# A nanobody against a bacterial IS200-like transposase domain

The starting design is a nanobody that lies against a helix and a neighboring strand of its target, a bacterial transposase IS200-like domain-containing protein.

Target sequence: MPRPLHISYKNAFYHITSRGHRKEKIFYDDKDKKTFIQKLDEAFRKYDITCYAYCLMDNHYHLFIKTAKPNISLVLHYLNTSYANWFCTRYQL

Starting design: QVQLQESGGGLVQAGGSLRLSCAASGNTDDILATGWYRQAPGKERELVAGILILGITNYADSVKGRFTISRDNAKNTVYLQMNSLKPEDTAVYYCAVSDYLDARTEEDYDYWGQGTQVTVSS

This is the structural model for those sequences.
Amino acid sequence: MPRPLHISYKNAFYHITSRGHRKEKIFYDDKDKKTFIQKLDEAFRKYDITCYAYCLMDNHYHLFIKTAKPNISLVLHYLNTSYANWFCTRYQL
Amino acid sequence: QVQLQESGGGLVQAGGSLRLSCAASGNTDDILATGWYRQAPGKERELVAGILILGITNYADSVKGRFTISRDNAKNTVYLQMNSLKPEDTAVYYCAVSDYLDARTEEDYDYWGQGTQVTVSS
Repeated sequence: MPRPLHISYKNAFYHITSRGHRKEKIFYDDKDKKTFIQKLDEAFRKYDITCYAYCLMDNHYHLFIKTAKPNISLVLHYLNTSYANWFCTRYQL
Repeated sequence: QVQLQESGGGLVQAGGSLRLSCAASGNTDDILATGWYRQAPGKERELVAGILILGITNYADSVKGRFTISRDNAKNTVYLQMNSLKPEDTAVYYCAVSDYLDARTEEDYDYWGQGTQVTVSS
């Protein structure tokens, strides 16, 4: 019996959406948003991501990206960890 | 405070190429967008090309396919490769940077270079 495959596509397009737990803000000011964009840039370079568009709202964001390698989970993990560490440090959590 | 230094301008024959450089120094960590603008005598300054920190680019219709904007983060430098130059490309070229999340107009660019002359002879 063949197992279902988890297919990771080369050159895949993703519309990534994320929001704060229970509508909490993830960006309180422009510095938070600017820092997030800088961390996006780091992640996209590290993992060879092409960005076509982004939108940052106070409690969620949208990204429209293309991966060269089947690495979307690694990219999101890197980004989320990096921003969460910075956010917790800034707000002493 | 960001300082911008343009270079690479000059005199070139129609059909030729030039590469402009915009080197940034100072507090460059907050730069979210870089644009190349140009102003010909008696004309309003216009956007030629732009590049956002995440690598998203845009071009004026008059230069699409001929000009390419690129960024070298290690050198804090943005380039404008200008190919297939025409006499109507003659202008002073300015680089400008913005720290706005959504820089869309000339007014959103806070720091400007002194300009470099590009002259395309027929």

Numbering runs sequentially along each chain, without an antibody scheme. Every structure and binding outcome here is computed, and none is measured.

In CDR2, binder Leu54 rests on target Ile37, Leu40, Asp41, Phe44, Cys51 and Tyr54, while binder Ile56 follows the strand from Cys51 to Tyr54. In CDR3, binder Leu101 lies against target Asp30, Lys33 and Lys34. CDR1 reaches target Lys34 and Gln38, and the framework meets target Asp41 and Arg45.

## Where CDR3 and CDR2 meet the helix

Problem: Does the CDR3 mutant L101Y retain, exceed or fall short of the starting design's predicted binding?

Solution: It exceeds it by far and becomes the working design. Like leucine, Tyr101 contacts target Asp30 and Lys33 and makes a backbone hydrogen bond to target Tyr54. It leaves Lys34 but adds a hydrogen bond to Lys33, so a ring with a polar tip seems to suit this charged surface. Elsewhere, binder Asp30 gains a salt bridge to target Lys34, while binder Arg71 loses its bridge to target Asp41.

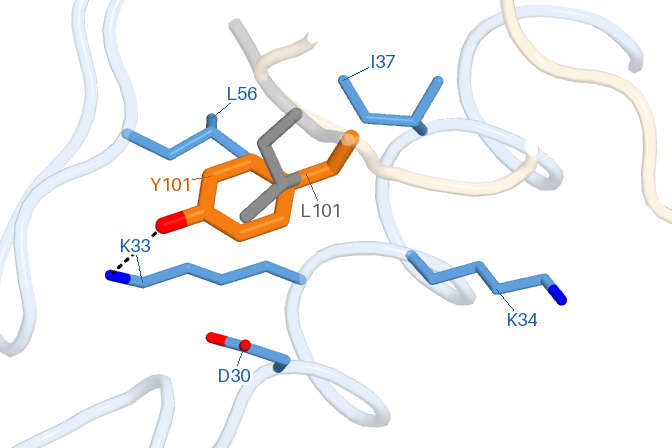
L101Y beside target Asp30, Lys33 and Lys34, with the old side chain gray, the new one orange and target residues blue. In every panel, a dashed line is a polar contact in that particular model; the description keeps to bonds found in a majority of the models.

Problem: Rank the double mutant L54T, Y101S against the working design. Which is predicted to bind more strongly?

Solution: The working design, by a wide margin. The mutant cannot be placed reliably on the target. Both substitutions put small polar groups where larger side chains made broad contact, and their effects cannot be separated.

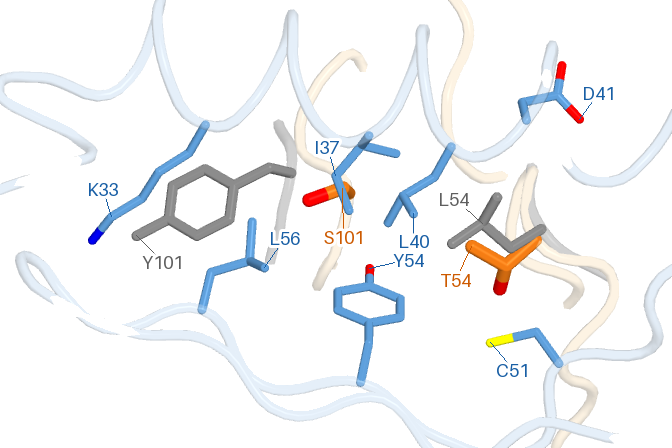
L54T and Y101S laid onto the earlier design's pose, near target Lys33, Ile37, Leu40 and Tyr54.

Problem: Does I53N, in CDR2, do anything to predicted binding?

Solution: Yes, it weakens it greatly. Binder Ile53 leans on target Asp41, whereas the asparagine mutant finds no dependable pose. Despite the acidic neighbor, this position appears to favor a nonpolar side chain.

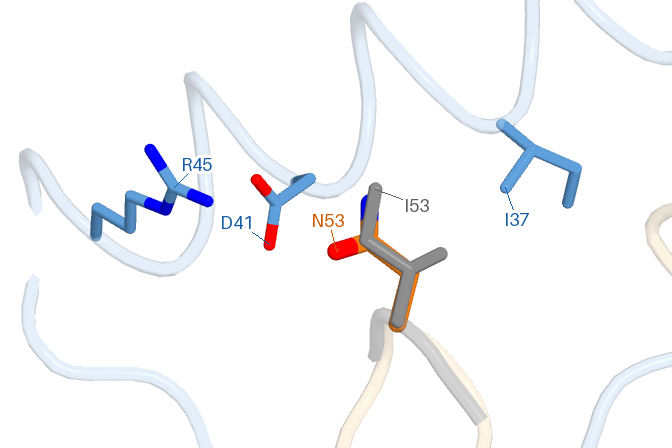
I53N with target Ile37, Asp41 and Arg45.

## Around the target's Lys34

Problem: Is D30Y, in CDR1, predicted to be beneficial, detrimental or neutral?

Solution: Detrimental. Binder Asp30 packs against target Lys34 and pairs with its charge, while tyrosine only grazes target Gln38. Binder Tyr101 also shifts from target Asp30 toward Ile37 and Tyr54. The new ring seems to find no useful surface.

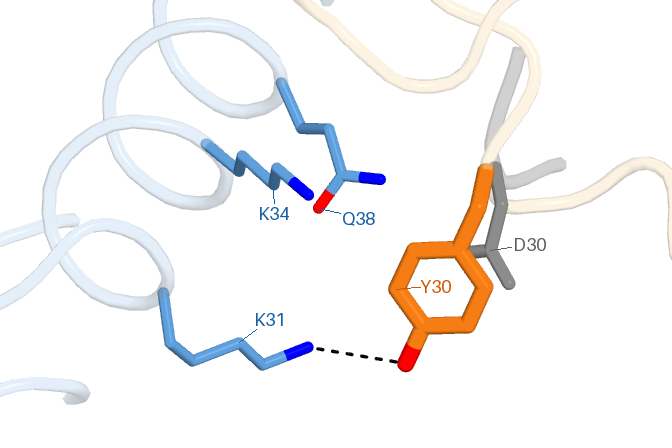
D30Y with target Lys31, Lys34 and Gln38.

Problem: Does the double mutant L32F, I53Q lose predicted affinity?

Solution: Yes, a great deal. Binder Phe32 extends leucine's contact with target Lys34 to Ile37 and Gln38, and binder Gln53 adds a hydrogen bond to target Asp41. Meanwhile the binder's Asp30 salt bridge disappears, as does the hydrogen bond from its Asn73 to target Arg45. Added contacts need not improve a design, and this pair alone cannot say which substitution costs it.

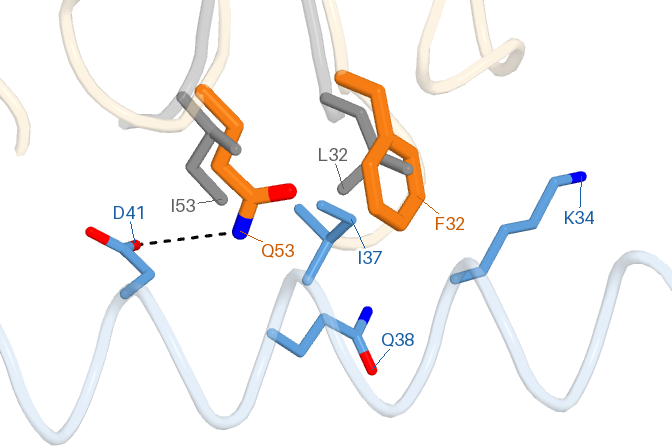
L32F and I53Q with target Lys34, Ile37, Gln38 and Asp41.

Problem: After L32I, how well is the nanobody expected to bind?

Solution: Probably about as well as before, so the working design stands. Isoleucine rests on target Lys34 just as leucine does, and binder Tyr101 now touches that lysine too. Rearranging a side chain of the same size apparently changes little here.

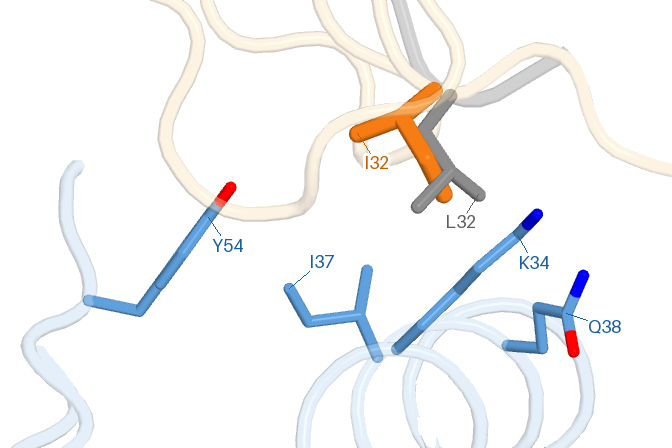
L32I with target Lys34, Ile37, Gln38 and Tyr54.

Problem: Does Y100W, in CDR3, retain, exceed or fall short of the working design's predicted binding?

Solution: It falls short. Binder Tyr100 only brushes target Asp30, and tryptophan settles against it more fully, but the binder's own Asp30 loses its contact and salt bridge with target Lys34. The larger ring may disturb the neighboring loop.

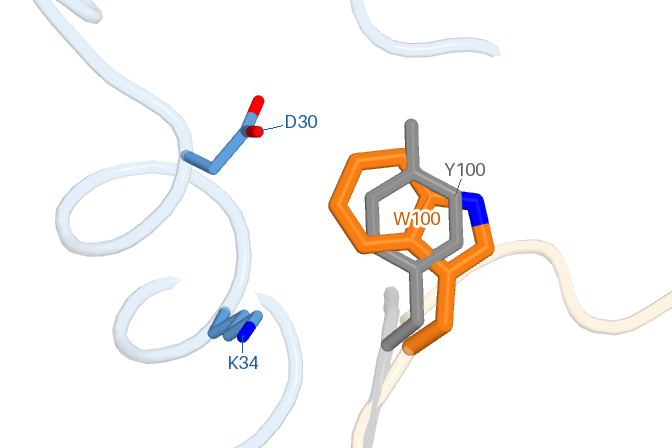
Y100W with target Asp30 and Lys34.

Problem: Which is predicted to bind more strongly, the double mutant D30Q, Y101K or the working design?

Solution: The working design, by far. No convincing pose emerges for the mutant. It removes the acid that pairs with target Lys34 and brings a positive charge toward target Lys33. Either change could be responsible.

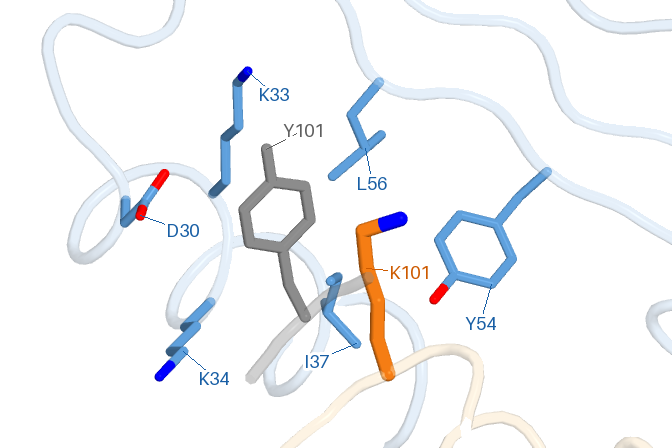
Y101K with target Asp30, Lys33, Lys34 and Tyr54.

## The central hydrophobic patch and its rim

Problem: Does L52F, in CDR2, change predicted binding at all?

Solution: Yes, it weakens it. Binder Leu52 touches target Tyr54, but phenylalanine holds no lasting contact. Binder Leu54 also loses target Ile37, and binder Asn73 loses its hydrogen bond to target Arg45, suggesting that the ring shifts how CDR2 sits.

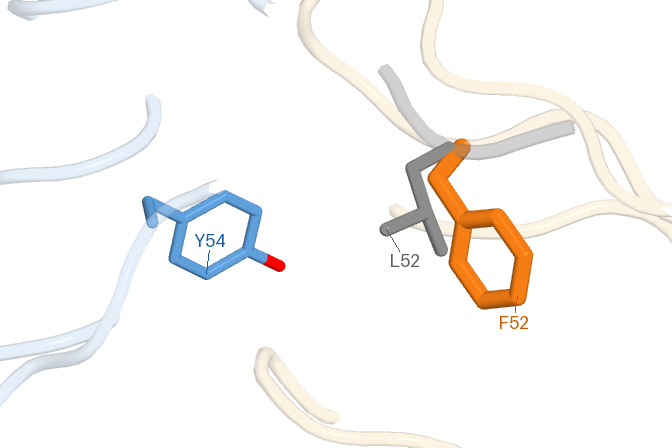
L52F with target Tyr54.

Problem: Choose a label for the predicted effect of L32F alone: beneficial, detrimental or neutral.

Solution: Beneficial, and it joins the working design. Where leucine meets only target Lys34, the ring also spans Ile37 and Gln38, plausibly covering more of the helix. Binder Tyr101 gains target Lys34 and Ile37, and binder Asp99 regains a backbone hydrogen bond to Lys34, although binder Asp30's salt bridge goes. This points to I53Q as the liability in the earlier pair.

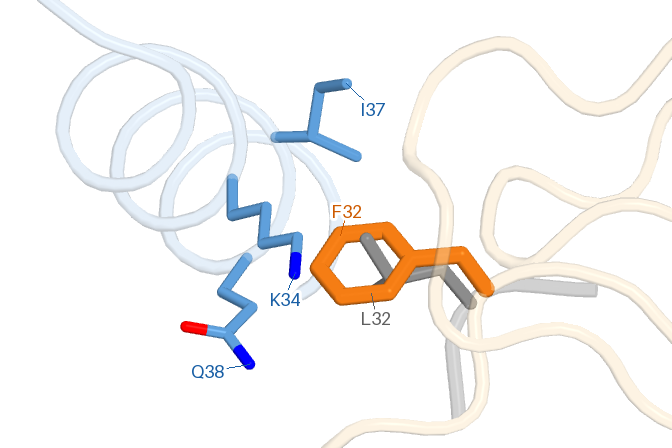
L32F with target Lys34, Ile37 and Gln38.

Problem: Does the double mutant L54P, Y101F lose predicted affinity?

Solution: Yes, heavily. Binder Pro54 keeps most of leucine's contacts but misses target Ile37. Binder Phe101 packs as tyrosine does, yet lacks the hydrogen bonds to target Lys33 and Tyr54. Proline's backbone constraint and the missing hydroxyl are both plausible causes.

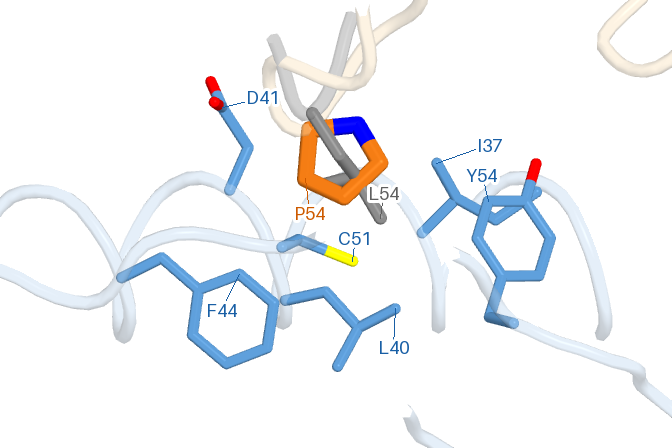
L54P with target Ile37, Leu40, Asp41, Phe44, Cys51 and Tyr54.

Problem: With Phe32 in place, how well is the nanobody expected to bind after D30Y?

Solution: Probably less well than before. Binder Asp30 now only skims target Gln38, and tyrosine makes no consistent contact. There is no salt bridge to lose this time, so the contacts do not explain the drop.

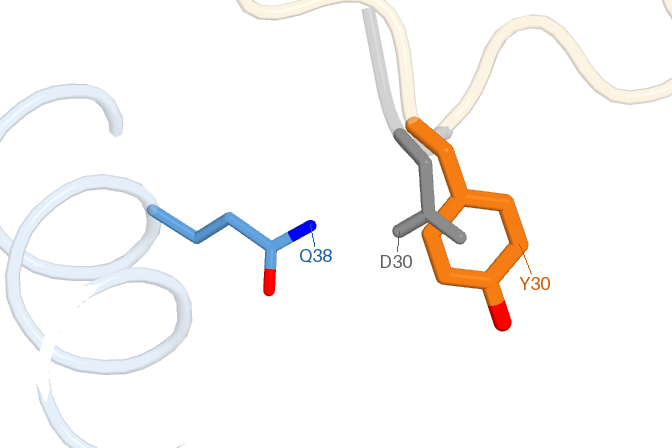
D30Y with target Gln38.

Problem: Does Y101E retain, exceed or fall short of the working design's predicted binding?

Solution: It falls far short, and its placement on the target is uncertain. Glutamate might seem a match for target Lys33 and Lys34, but target Asp30 is also near, and the ring's packing from there to Ile37 is forfeited. Charge appears a poor replacement for tyrosine.

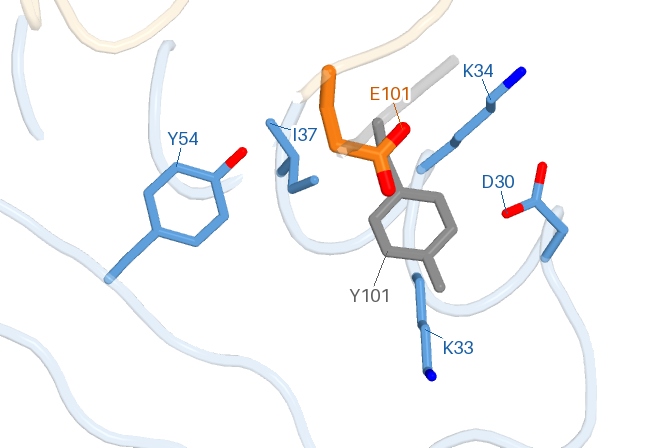
Y101E with target Asp30, Lys33, Lys34, Ile37 and Tyr54.

Problem: Rank L54I against the working design. Which is predicted to bind more strongly?

Solution: The working design, by a large margin. Binder Ile54 keeps target Asp41, Phe44, Cys51 and Tyr54 but loses Ile37 and Leu40, and binder Tyr101 slips off target Asp30 and Lys34. A new salt bridge from binder Asp99 to Lys34 does not compensate. Isoleucine branches closer to the backbone than leucine, so shape seems to matter as well as hydrophobicity.

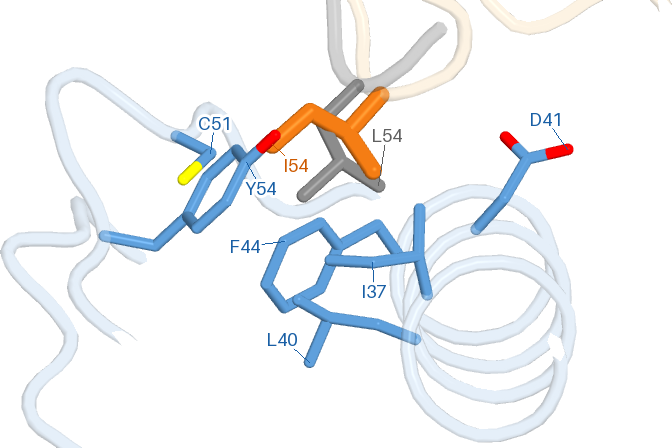
L54I with target Ile37, Leu40, Asp41, Phe44, Cys51 and Tyr54.

Problem: Do I53L and D110N together do anything to predicted binding?

Solution: Yes, they strengthen it, and both enter the working design. Binder Leu53 stays nonpolar, keeps target Asp41 and adds Gln38. Binder position 110, in CDR3, makes no stable contact before or after. The wider packing may help, but so may removing a charge, and neither substitution is tested alone.

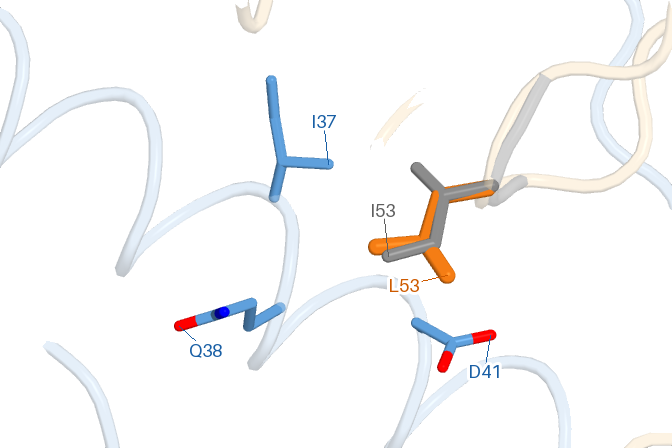
I53L with target Ile37, Gln38 and Asp41.

Problem: Is L54F predicted to be beneficial, detrimental or neutral?

Solution: Strongly detrimental. Binder Leu54 fits among target Ile37, Leu40, Phe44 and Tyr54, while the phenylalanine mutant yields no trustworthy pose. The ring is probably too bulky for a site that seems tuned to leucine's shape.

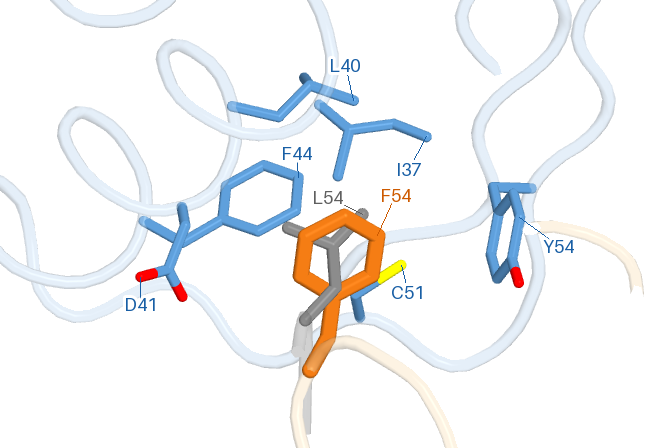
L54F with target Ile37, Leu40, Asp41, Phe44, Cys51 and Tyr54.

## The whole interface

The best design carries L32F, I53L, L101Y and D110N. Its interface is modelled with confidence, and it is predicted to bind far better than the start.

Final design: QVQLQESGGGLVQAGGSLRLSCAASGNTDDIFATGWYRQAPGKERELVAGILLLGITNYADSVKGRFTISRDNAKNTVYLQMNSLKPEDTAVYYCAVSDYYDARTEEDYNYWGQGTQVTVSS

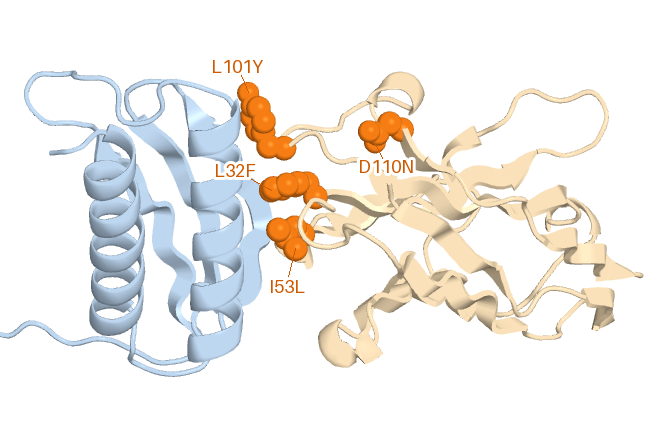
The final complex, with the target pale blue, the binder pale orange and the side chains that differ from the start as orange spheres.

The predictions favor leucine at binder position 54, seated between the target's helix and strand. Nonpolar neighbors support it: Leu52 on target Tyr54, Leu53 on target Gln38 and Asp41, and the untested Ile56 along the strand. Along the helix, they favor Phe32 across target Lys34, Ile37 and Gln38, and Tyr101 for both packing and a hydrogen bond to target Lys33.

They disfavor reshaping binder position 54, polar amides at 53, charge at 101, and added bulk at 30, 52 or 100. Although this target surface carries many charges, the predictions chiefly reward well-fitted aliphatic and aromatic side chains.